The site on this bacterial SRPBCC family protein posed a mixed chemical problem: a binder had to cover aromatic and methionine side chains while accommodating the charged and polar groups around them.

Target sequence: MEKIKIEAHINVRVESIWNAYNSAEDIMQWNHASDNWHCTSSINDLRIGGKFKNRMEAKDGSMGFDFEGTYTNLEPFKKIAYVMPDGRHVSINFESKKSATDIIVIFDAESENPIGMQRDGWQAILNNFKSYVEKTYANTQTGQSL

Starting minibinder, 79 residues: MSDDDDENRRYVRRRLRVELPDGTVYPFRIFIDEDGNIIVVGDPQLLAYLISLGGTQEEEPDDLVLTEAELREYLRRRR

The two are predicted to dock like this:
């Protein structure tokens, strides 16, 4: 099975990254490749065997679909793994770099479209996640122990 | 003749071609349920991305109709 790797370096602490990546309210804000799409609902049962389901819609109403998966591994603040309905696996690794986080996503390629295009599509969403969290958490210094 | 419930929900397959402004064409298969909800086979994120790059969609005829149980099996076998 061919695997595709995408990555981002995000200047936000891993705790905030984890929350933004998994919170339905945040997911609906960042989960799109471009501004002409939006995620209109998100359900996330964050446990091994739990399912997530994100409703993706074009803003002009011309199309919509569900993106979903079933979690196969979860290590808080470190790793998420899930399987998509067609059996393709995804792993997301979060590596804390003090006030920043490195995210690496590895997923199984599907056979119909070029590897490079699949990578570009998934990378665009990860880039939007980076932009969202860096803007949203830029002025939030809530990681202090109290 | 069977009792109709969620197991008799029908999904119609469509083949899509998405053409970028530079003329490059990318194939997709989708299933459309009776309510118009779409399930993308393969990479739905890529489909949305291509549309965001100015891709235009054209459906191609396809005669495959599946029940929900058959669709679940179809998706499972693509592993």
């Amino acid at each position: 099975m061919e695997k595709i790797k995408i990555e981002a370096h995000i200047n936000v602490r891993v705790e905030s990254i984890w929350n933004a990546y998994n919170s339905a309210e945040d997911i609906m804000q960042w989960n799109h490749a471009s501004d002409n799409w939006h995620c209109t609902s998100s359900i996330n049962d964050l446990r091994i065997g739990g399912k997530f389901k994100n409703r993706m819609e074009a803003k002009d109403g011309s199309m919509g679909f569900d993106f979903e998966g079933t979690y196969t591994n979860l290590e808080p603040f470190k790793k998420i793994a899930y399987v998509m309905p067609d059996g393709r696996h995804v792993s997301i690794n979060f590596e804390s770099k003090k006030s920043a986080t490195d995210i690496i996503v590895i997923f199984d390629a599907e056979s119909e479209n070029p590897i490079g295009m699949q990578r570009d599509g998934w990378q665009a969403i990860l880039n939007n996640f980076k932009s969202y969290v860096e803007k949203t958490y830029a002025n939030t210094q809530t990681g202090q122990s109290l | 003749m069977s009792d109709d419930d969620d197991e008799n929900r029908r999904y119609v397959r469509r083949r899509l071609r998405v053409e970028l402004p530079d003329g490059t064409v990318y194939p997709f298969r989708i299933f459309i349920d009776e309510d118009g909800n779409i399930i993308v086979v393969g990479d739905p994120q890529l489909l949305a991305y291509l549309i965001s790059l100015g891709g235009t969609q054209e459906e191609e005829p396809d005669d495959l109709v599946l029940t929900e149980a058959e669709l679940r099996e179809y998706l499972r076998r693509r592993r």

The binder's second helix lay against target Trp37, Phe65, Phe67 and Trp122, with two strands and a loop extending the interface. No experiment stands behind these structures or binding outcomes; all are predictions. Each candidate was made from the parent sequence, meaning the best design up to that point.

## Candidate 1: N37K

Binder Asn37, on strand 3, only grazed target Arg55. Predicted affinity improved greatly with N37K, which became the parent sequence. The lysine formed a salt bridge with target Asp66, probably because it supplied both reach and a complementary charge.

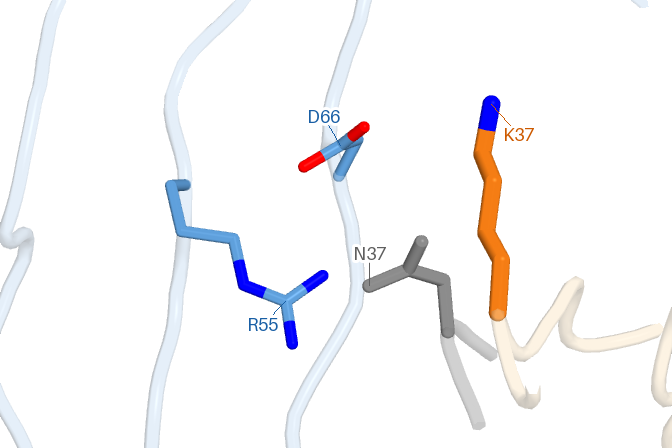
N37K beside target Arg55 and Asp66, with the old side chain gray, the new one orange and target residues blue. In every panel, a dashed line is a polar contact in that particular model; the discussion ignores those that don't recur across predictions.

## Candidate 2: L16W+V40Y

Binder Leu16, on strand 1, brushed target Met63, and Val40, on strand 3, rested against target Phe65. Relative to the parent sequence, the pair greatly weakened the modelled association. Trp16 met target Met63 and Tyr40 hydrogen-bonded to target Asp86, but binder Ile38 and Leu47 left that methionine. Either large ring may have disrupted the packing.

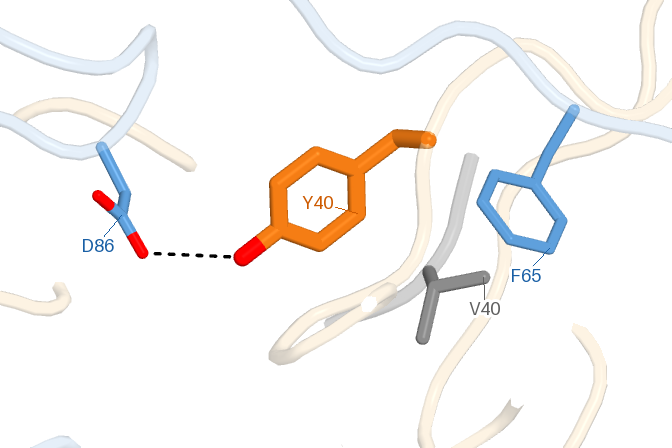
V40Y with target Phe65 and Asp86.

## Candidate 3: R29Q+E34P

Binder Arg29, on strand 2, formed a salt bridge with target Glu112, while loop residue Glu34 had no stable contact. The pair made predicted binding stronger and was kept. That bridge disappeared, but binder Asp43 gained one with target Arg88. Pro34 remained off the interface and may have stiffened its loop, though neither mutation was tested alone.

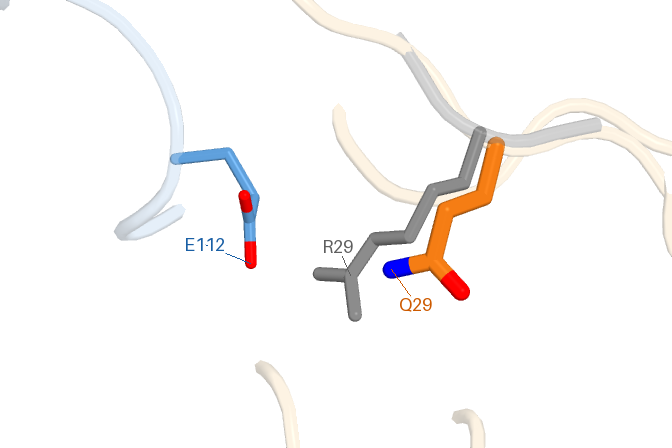
R29Q with target Glu112.

## Candidate 4: E59I

Binder Glu59, on strand 4, made no lasting target contact. The computed verdict on E59I was strongly destabilizing for binding. Isoleucine made none either, and the contacts did not explain the loss.

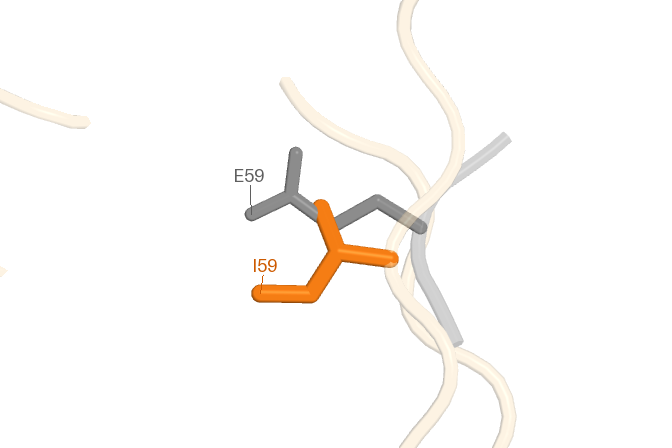
E59I, with no target residue near enough to draw.

## Candidate 5: K37N+A48Q

Binder Lys37 by now only skimmed target Arg55 and Asp66; Ala48, on helix 2, touched target Trp37 and Phe65. The prediction amounted to a neutral change, and the parent sequence stayed. Asn37 hydrogen-bonded to target Lys53 and Gln48 to the backbone of target Ala33, while binder Gly42 lost its bond to target Arg88. Gains and losses may have cancelled.

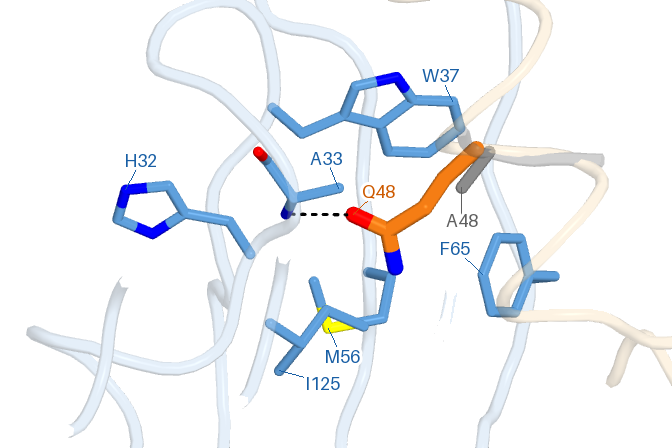
A48Q among target His32, Ala33, Trp37 and Phe65.

## Candidate 6: A48Q+Q57V

Binder Ala48 lay against target Trp37 and Phe65, and Gln57, on strand 4, grazed target Ser62 and Met63. Together, the mutations worsened expected binding sharply. Gln48 again reached target Ala33, but Val57 lost contact, and binder Ile38 and Ile51 left target Met63. Comparison with candidate 5 cast suspicion on Q57V without isolating it.

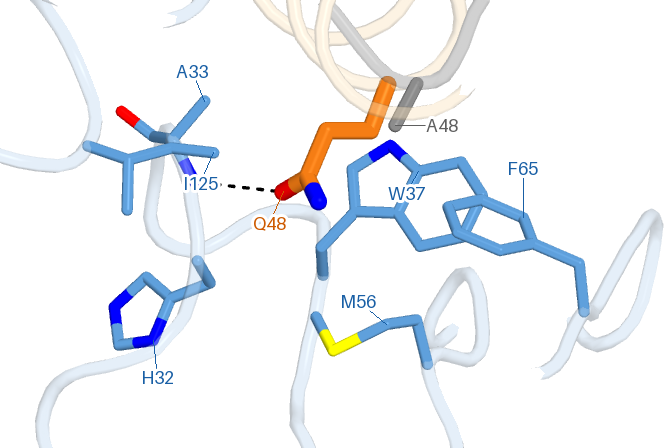
A48Q with target His32, Ala33, Trp37 and Phe65.

## Candidate 7: I51V

Binder Ile51, on helix 2, spanned target Trp37 and Met63. Predicted affinity declined steeply with I51V. Valine reached only the tryptophan, and binder Asp43 lost its salt bridge, suggesting that one methyl group helped seat the helix.

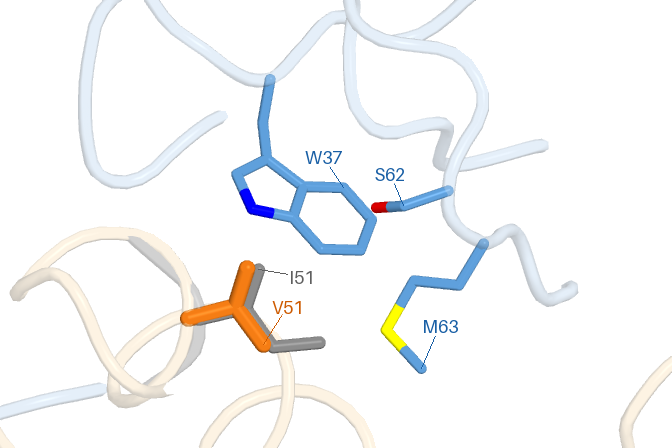
I51V with target Trp37, Ser62 and Met63.

## Candidate 8: G42T

Binder Gly42, in the loop before helix 2, hydrogen-bonded through its backbone to target Arg88. Compared with the parent sequence, G42T greatly weakened the computed association. That bond survived, but binder Asp43 lost its salt bridge and Val40 left target Phe65. A branched side chain probably distorted a turn suited to glycine.

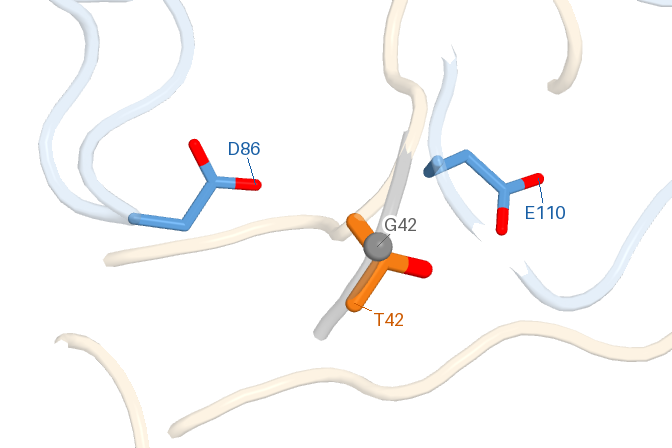
G42T near target Asp86 and Glu110.

## Candidate 9: V40I

Binder Val40 sat against target Phe65. V40I made little difference to predicted binding and was not kept. Isoleucine held the same contact, so there appeared to be room for an extra methyl group but no reward.

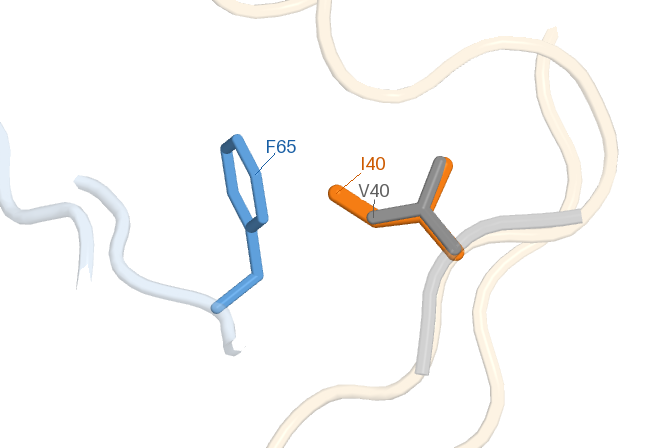
V40I with target Phe65.

## Candidate 10: Q45N+Q57S

Binder Gln45, on helix 2, contacted target Phe67 and Trp122, while Gln57 brushed target Ser62 and Met63. The pair was predicted to be strongly destabilizing for binding. Asn45 retained both rings and added target Ile125, but binder Ile38 and Ile51 left target Met63. This echoed candidate 6, hinting that Gln57 supported that packing, although either mutation could have been responsible.

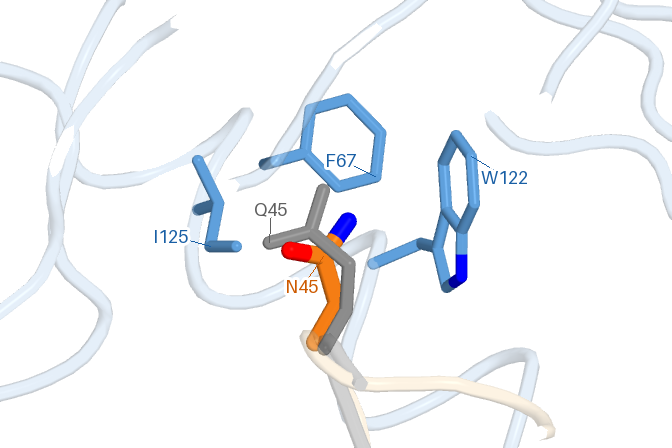
Q45N with target Phe67, Trp122 and Ile125.

## Candidate 11: P44D+Y49Q

On binder helix 2, Pro44 covered target Phe65 and Phe67, and Tyr49 lay along target Asp120, Gly121 and Ala124. The computed result was a major setback. The binder adopted a different pose, with Asp44 near the like-charged target Asp86 and Gln49 against target Phe67 and Ile125. Replacing two rings with polar groups plausibly removed packing that fixed its orientation.

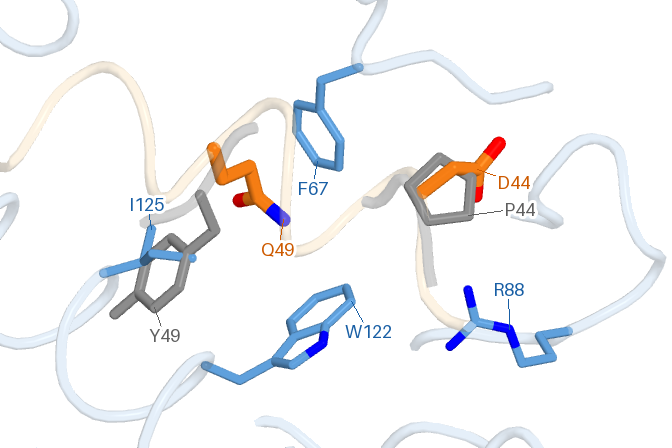
P44D+Y49Q with target Phe67, Arg88, Trp122 and Ile125, the old binder overlaid on the new pose.

## Candidate 12: I39V+A48Q

Binder Ile39, on strand 3, had no persistent target contact, while Ala48 touched target Trp37 and Phe65. This pair improved expected binding and entered the parent sequence. Val39 stayed off the interface; Gln48 kept alanine's contacts, added target His32 and Ala33, and hydrogen-bonded to the latter's backbone. That wider coverage probably helped, but A48Q had fared differently with other partners and could not take sole credit.

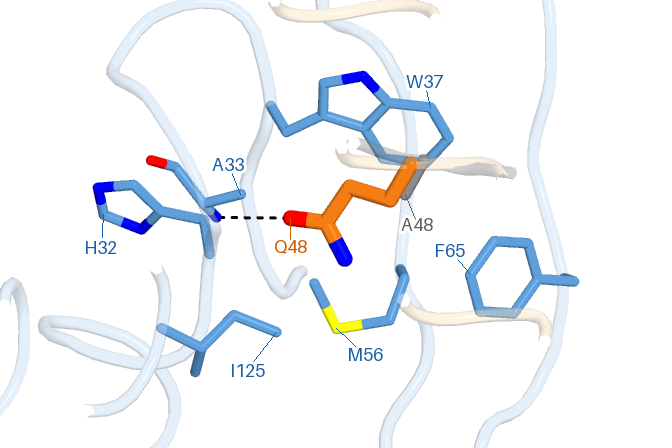
A48Q beside target His32, Ala33, Trp37 and Phe65.

## Candidate 13: P27L

Binder Pro27, on strand 2, made a backbone hydrogen bond to target Asn113. Predicted affinity fell far below that of the parent sequence with P27L. Leucine lost the bond, suggesting that proline's ring had held the backbone in position.

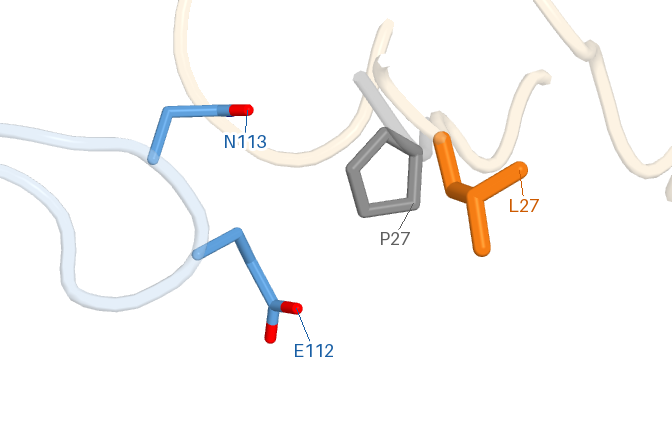
P27L with target Glu112 and Asn113.

## Candidate 14: D43E+L75N

Binder loop residue Asp43 paired with target Arg88, hydrogen-bonded to Trp122 and touched Glu110 and Gln118; binder Leu75, on helix 3, met target Asp86. The mutations greatly weakened the modelled association. Glu43 kept both polar interactions, but Asn75 lost contact, and binder Pro27 and Gln48 lost backbone hydrogen bonds. The longer acid or the missing leucine may have shifted the fit.

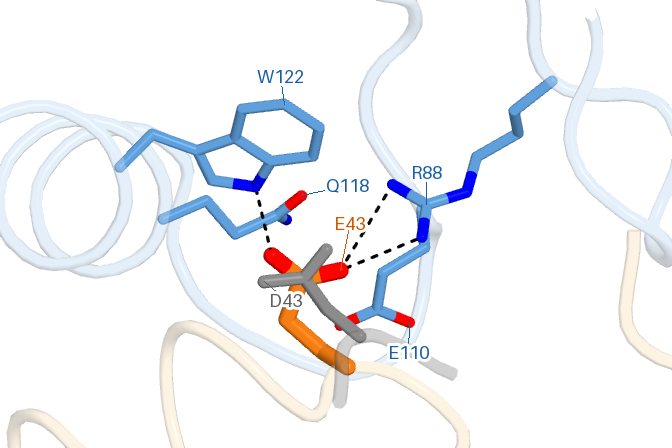
D43E with target Arg88, Glu110, Gln118 and Trp122.

## Candidate 15: D43K

Binder Asp43 linked target Arg88 and Trp122. D43K made predicted binding much weaker. The binder could no longer be placed reliably, plausibly because a positive charge would now face the arginine.

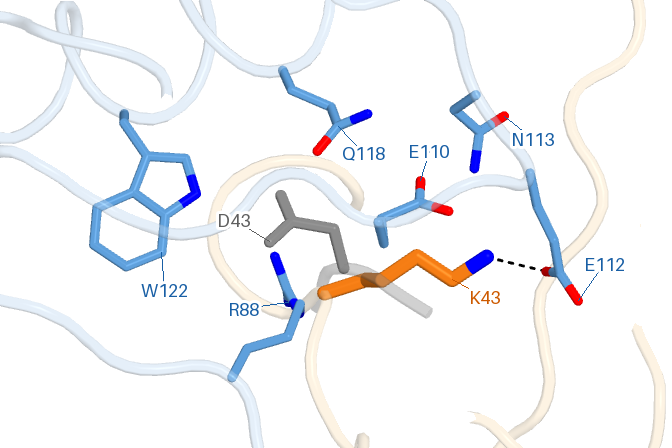
D43K with target Arg88, Glu110, Gln118 and Trp122.

## Candidate 16: L16V

Binder Leu16 made only glancing contact with target Met63. The computed verdict on L16V was destabilizing for binding. Valine lost that contact, and binder Ile38 moved from target Met63 to Phe65, so leucine may have braced neighbouring side chains.

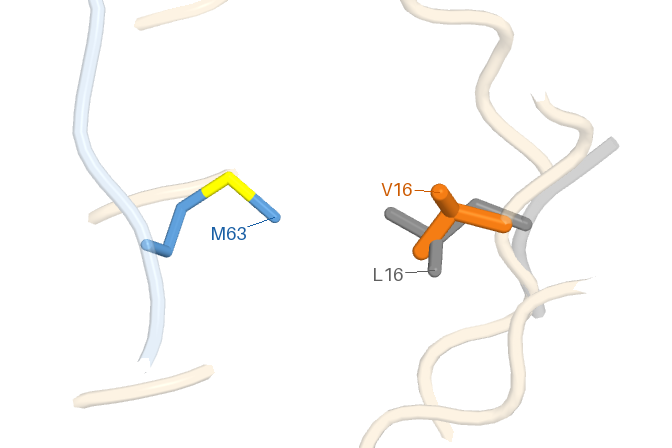
L16V with target Met63.

## Candidate 17: Q45H+Q48R

Binder Gln45 contacted target Phe67, Trp122 and Ile125, while Gln48 met target His32, Ala33, Trp37 and Phe65. The prediction was a setback. His45 kept the same partners, whereas Arg48 traded target His32 and Ala33 for Asn31 and Met56. Binder Ile38 and Ile51 left target Met63, perhaps outweighing arginine's new hydrogen bonds.

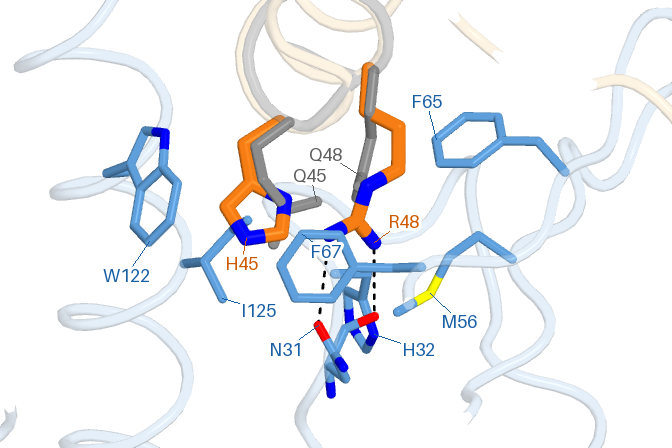
Q45H+Q48R with target Asn31, Met56, Phe65, Phe67 and Trp122.

## Candidate 18: L16Q+D43S

Binder Leu16 skimmed target Met63, and Asp43 bonded to target Arg88 and Trp122. This combination greatly worsened expected binding. Gln16 made no stable contact, and Ser43 kept neither the salt bridge nor the hydrogen bond. Losing the charge probably hurt, but its share could not be separated from that of L16Q.

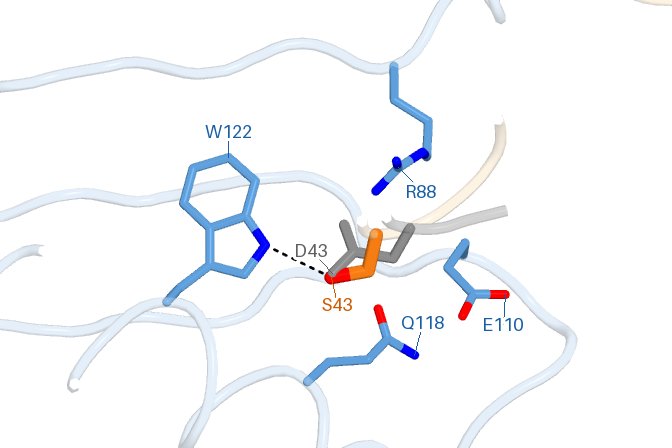
D43S with target Arg88, Glu110, Gln118 and Trp122.

## Candidate 19: L16N

Binder Leu16 lay at the edge of target Met63. Predicted affinity declined sharply with L16N. Asparagine lost the contact, binder Ile51 left the methionine, and binder Pro27 and Gln57 lost hydrogen bonds. With valine less damaging, this suggested that hydrophobic packing here supported the binder's shape.

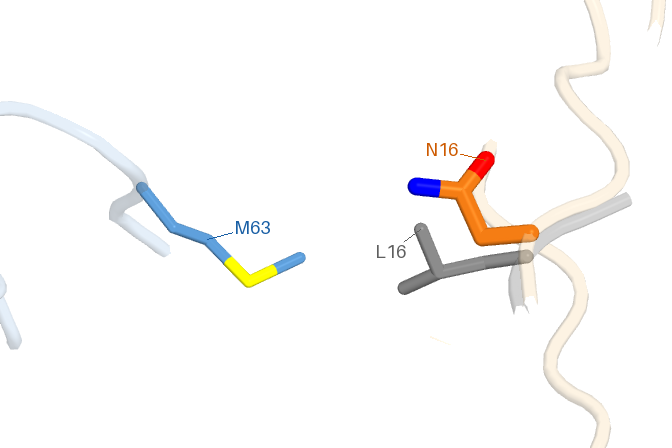
L16N with target Met63.

## What the predictions favored

The best design was candidate 12, carrying R29Q+E34P+N37K+I39V+A48Q. It was predicted to bind far better than the start, with a confidently modelled interface.

Final sequence: MSDDDDENRRYVRRRLRVELPDGTVYPFQIFIDPDGKIVVVGDPQLLQYLISLGGTQEEEPDDLVLTEAELREYLRRRR

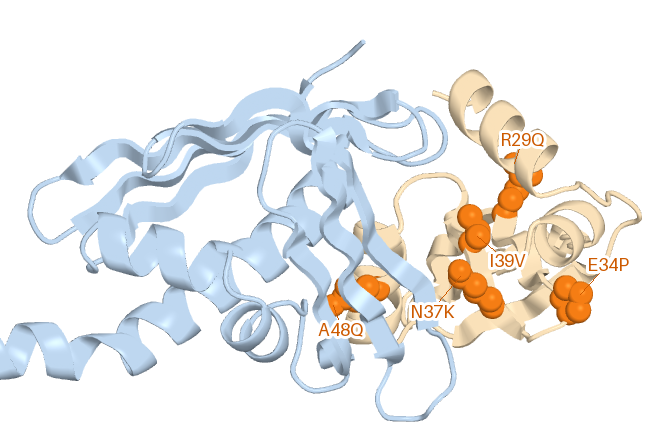
The final complex, with the target pale blue, the binder pale orange and side chains changed from the start as orange spheres.

The predictions favored an interface centred on binder helix 2 and the preceding loop: glycine at 42, a short acid at 43 for target Arg88 and Trp122, and binder Pro44, Gln45 and Gln48 over the aromatic patch, with Leu46 and Tyr49 against the target's helix. Target Met63 was best covered by aliphatic side chains at binder positions 38, 47 and 51, apparently supported by binder Leu16 and Gln57. Along the binder's strands, the predictions favored proline at 27, valine or isoleucine at 40, and lysine at 37, the only gain traced to a single mutation.

They disfavored charge reversal at binder position 43, threonine at 42, shortening at 16 or 51, and isoleucine at 59 despite its lack of target contact. New hydrogen bonds did not yield a better prediction in any candidate that also gave up packing on target Met63.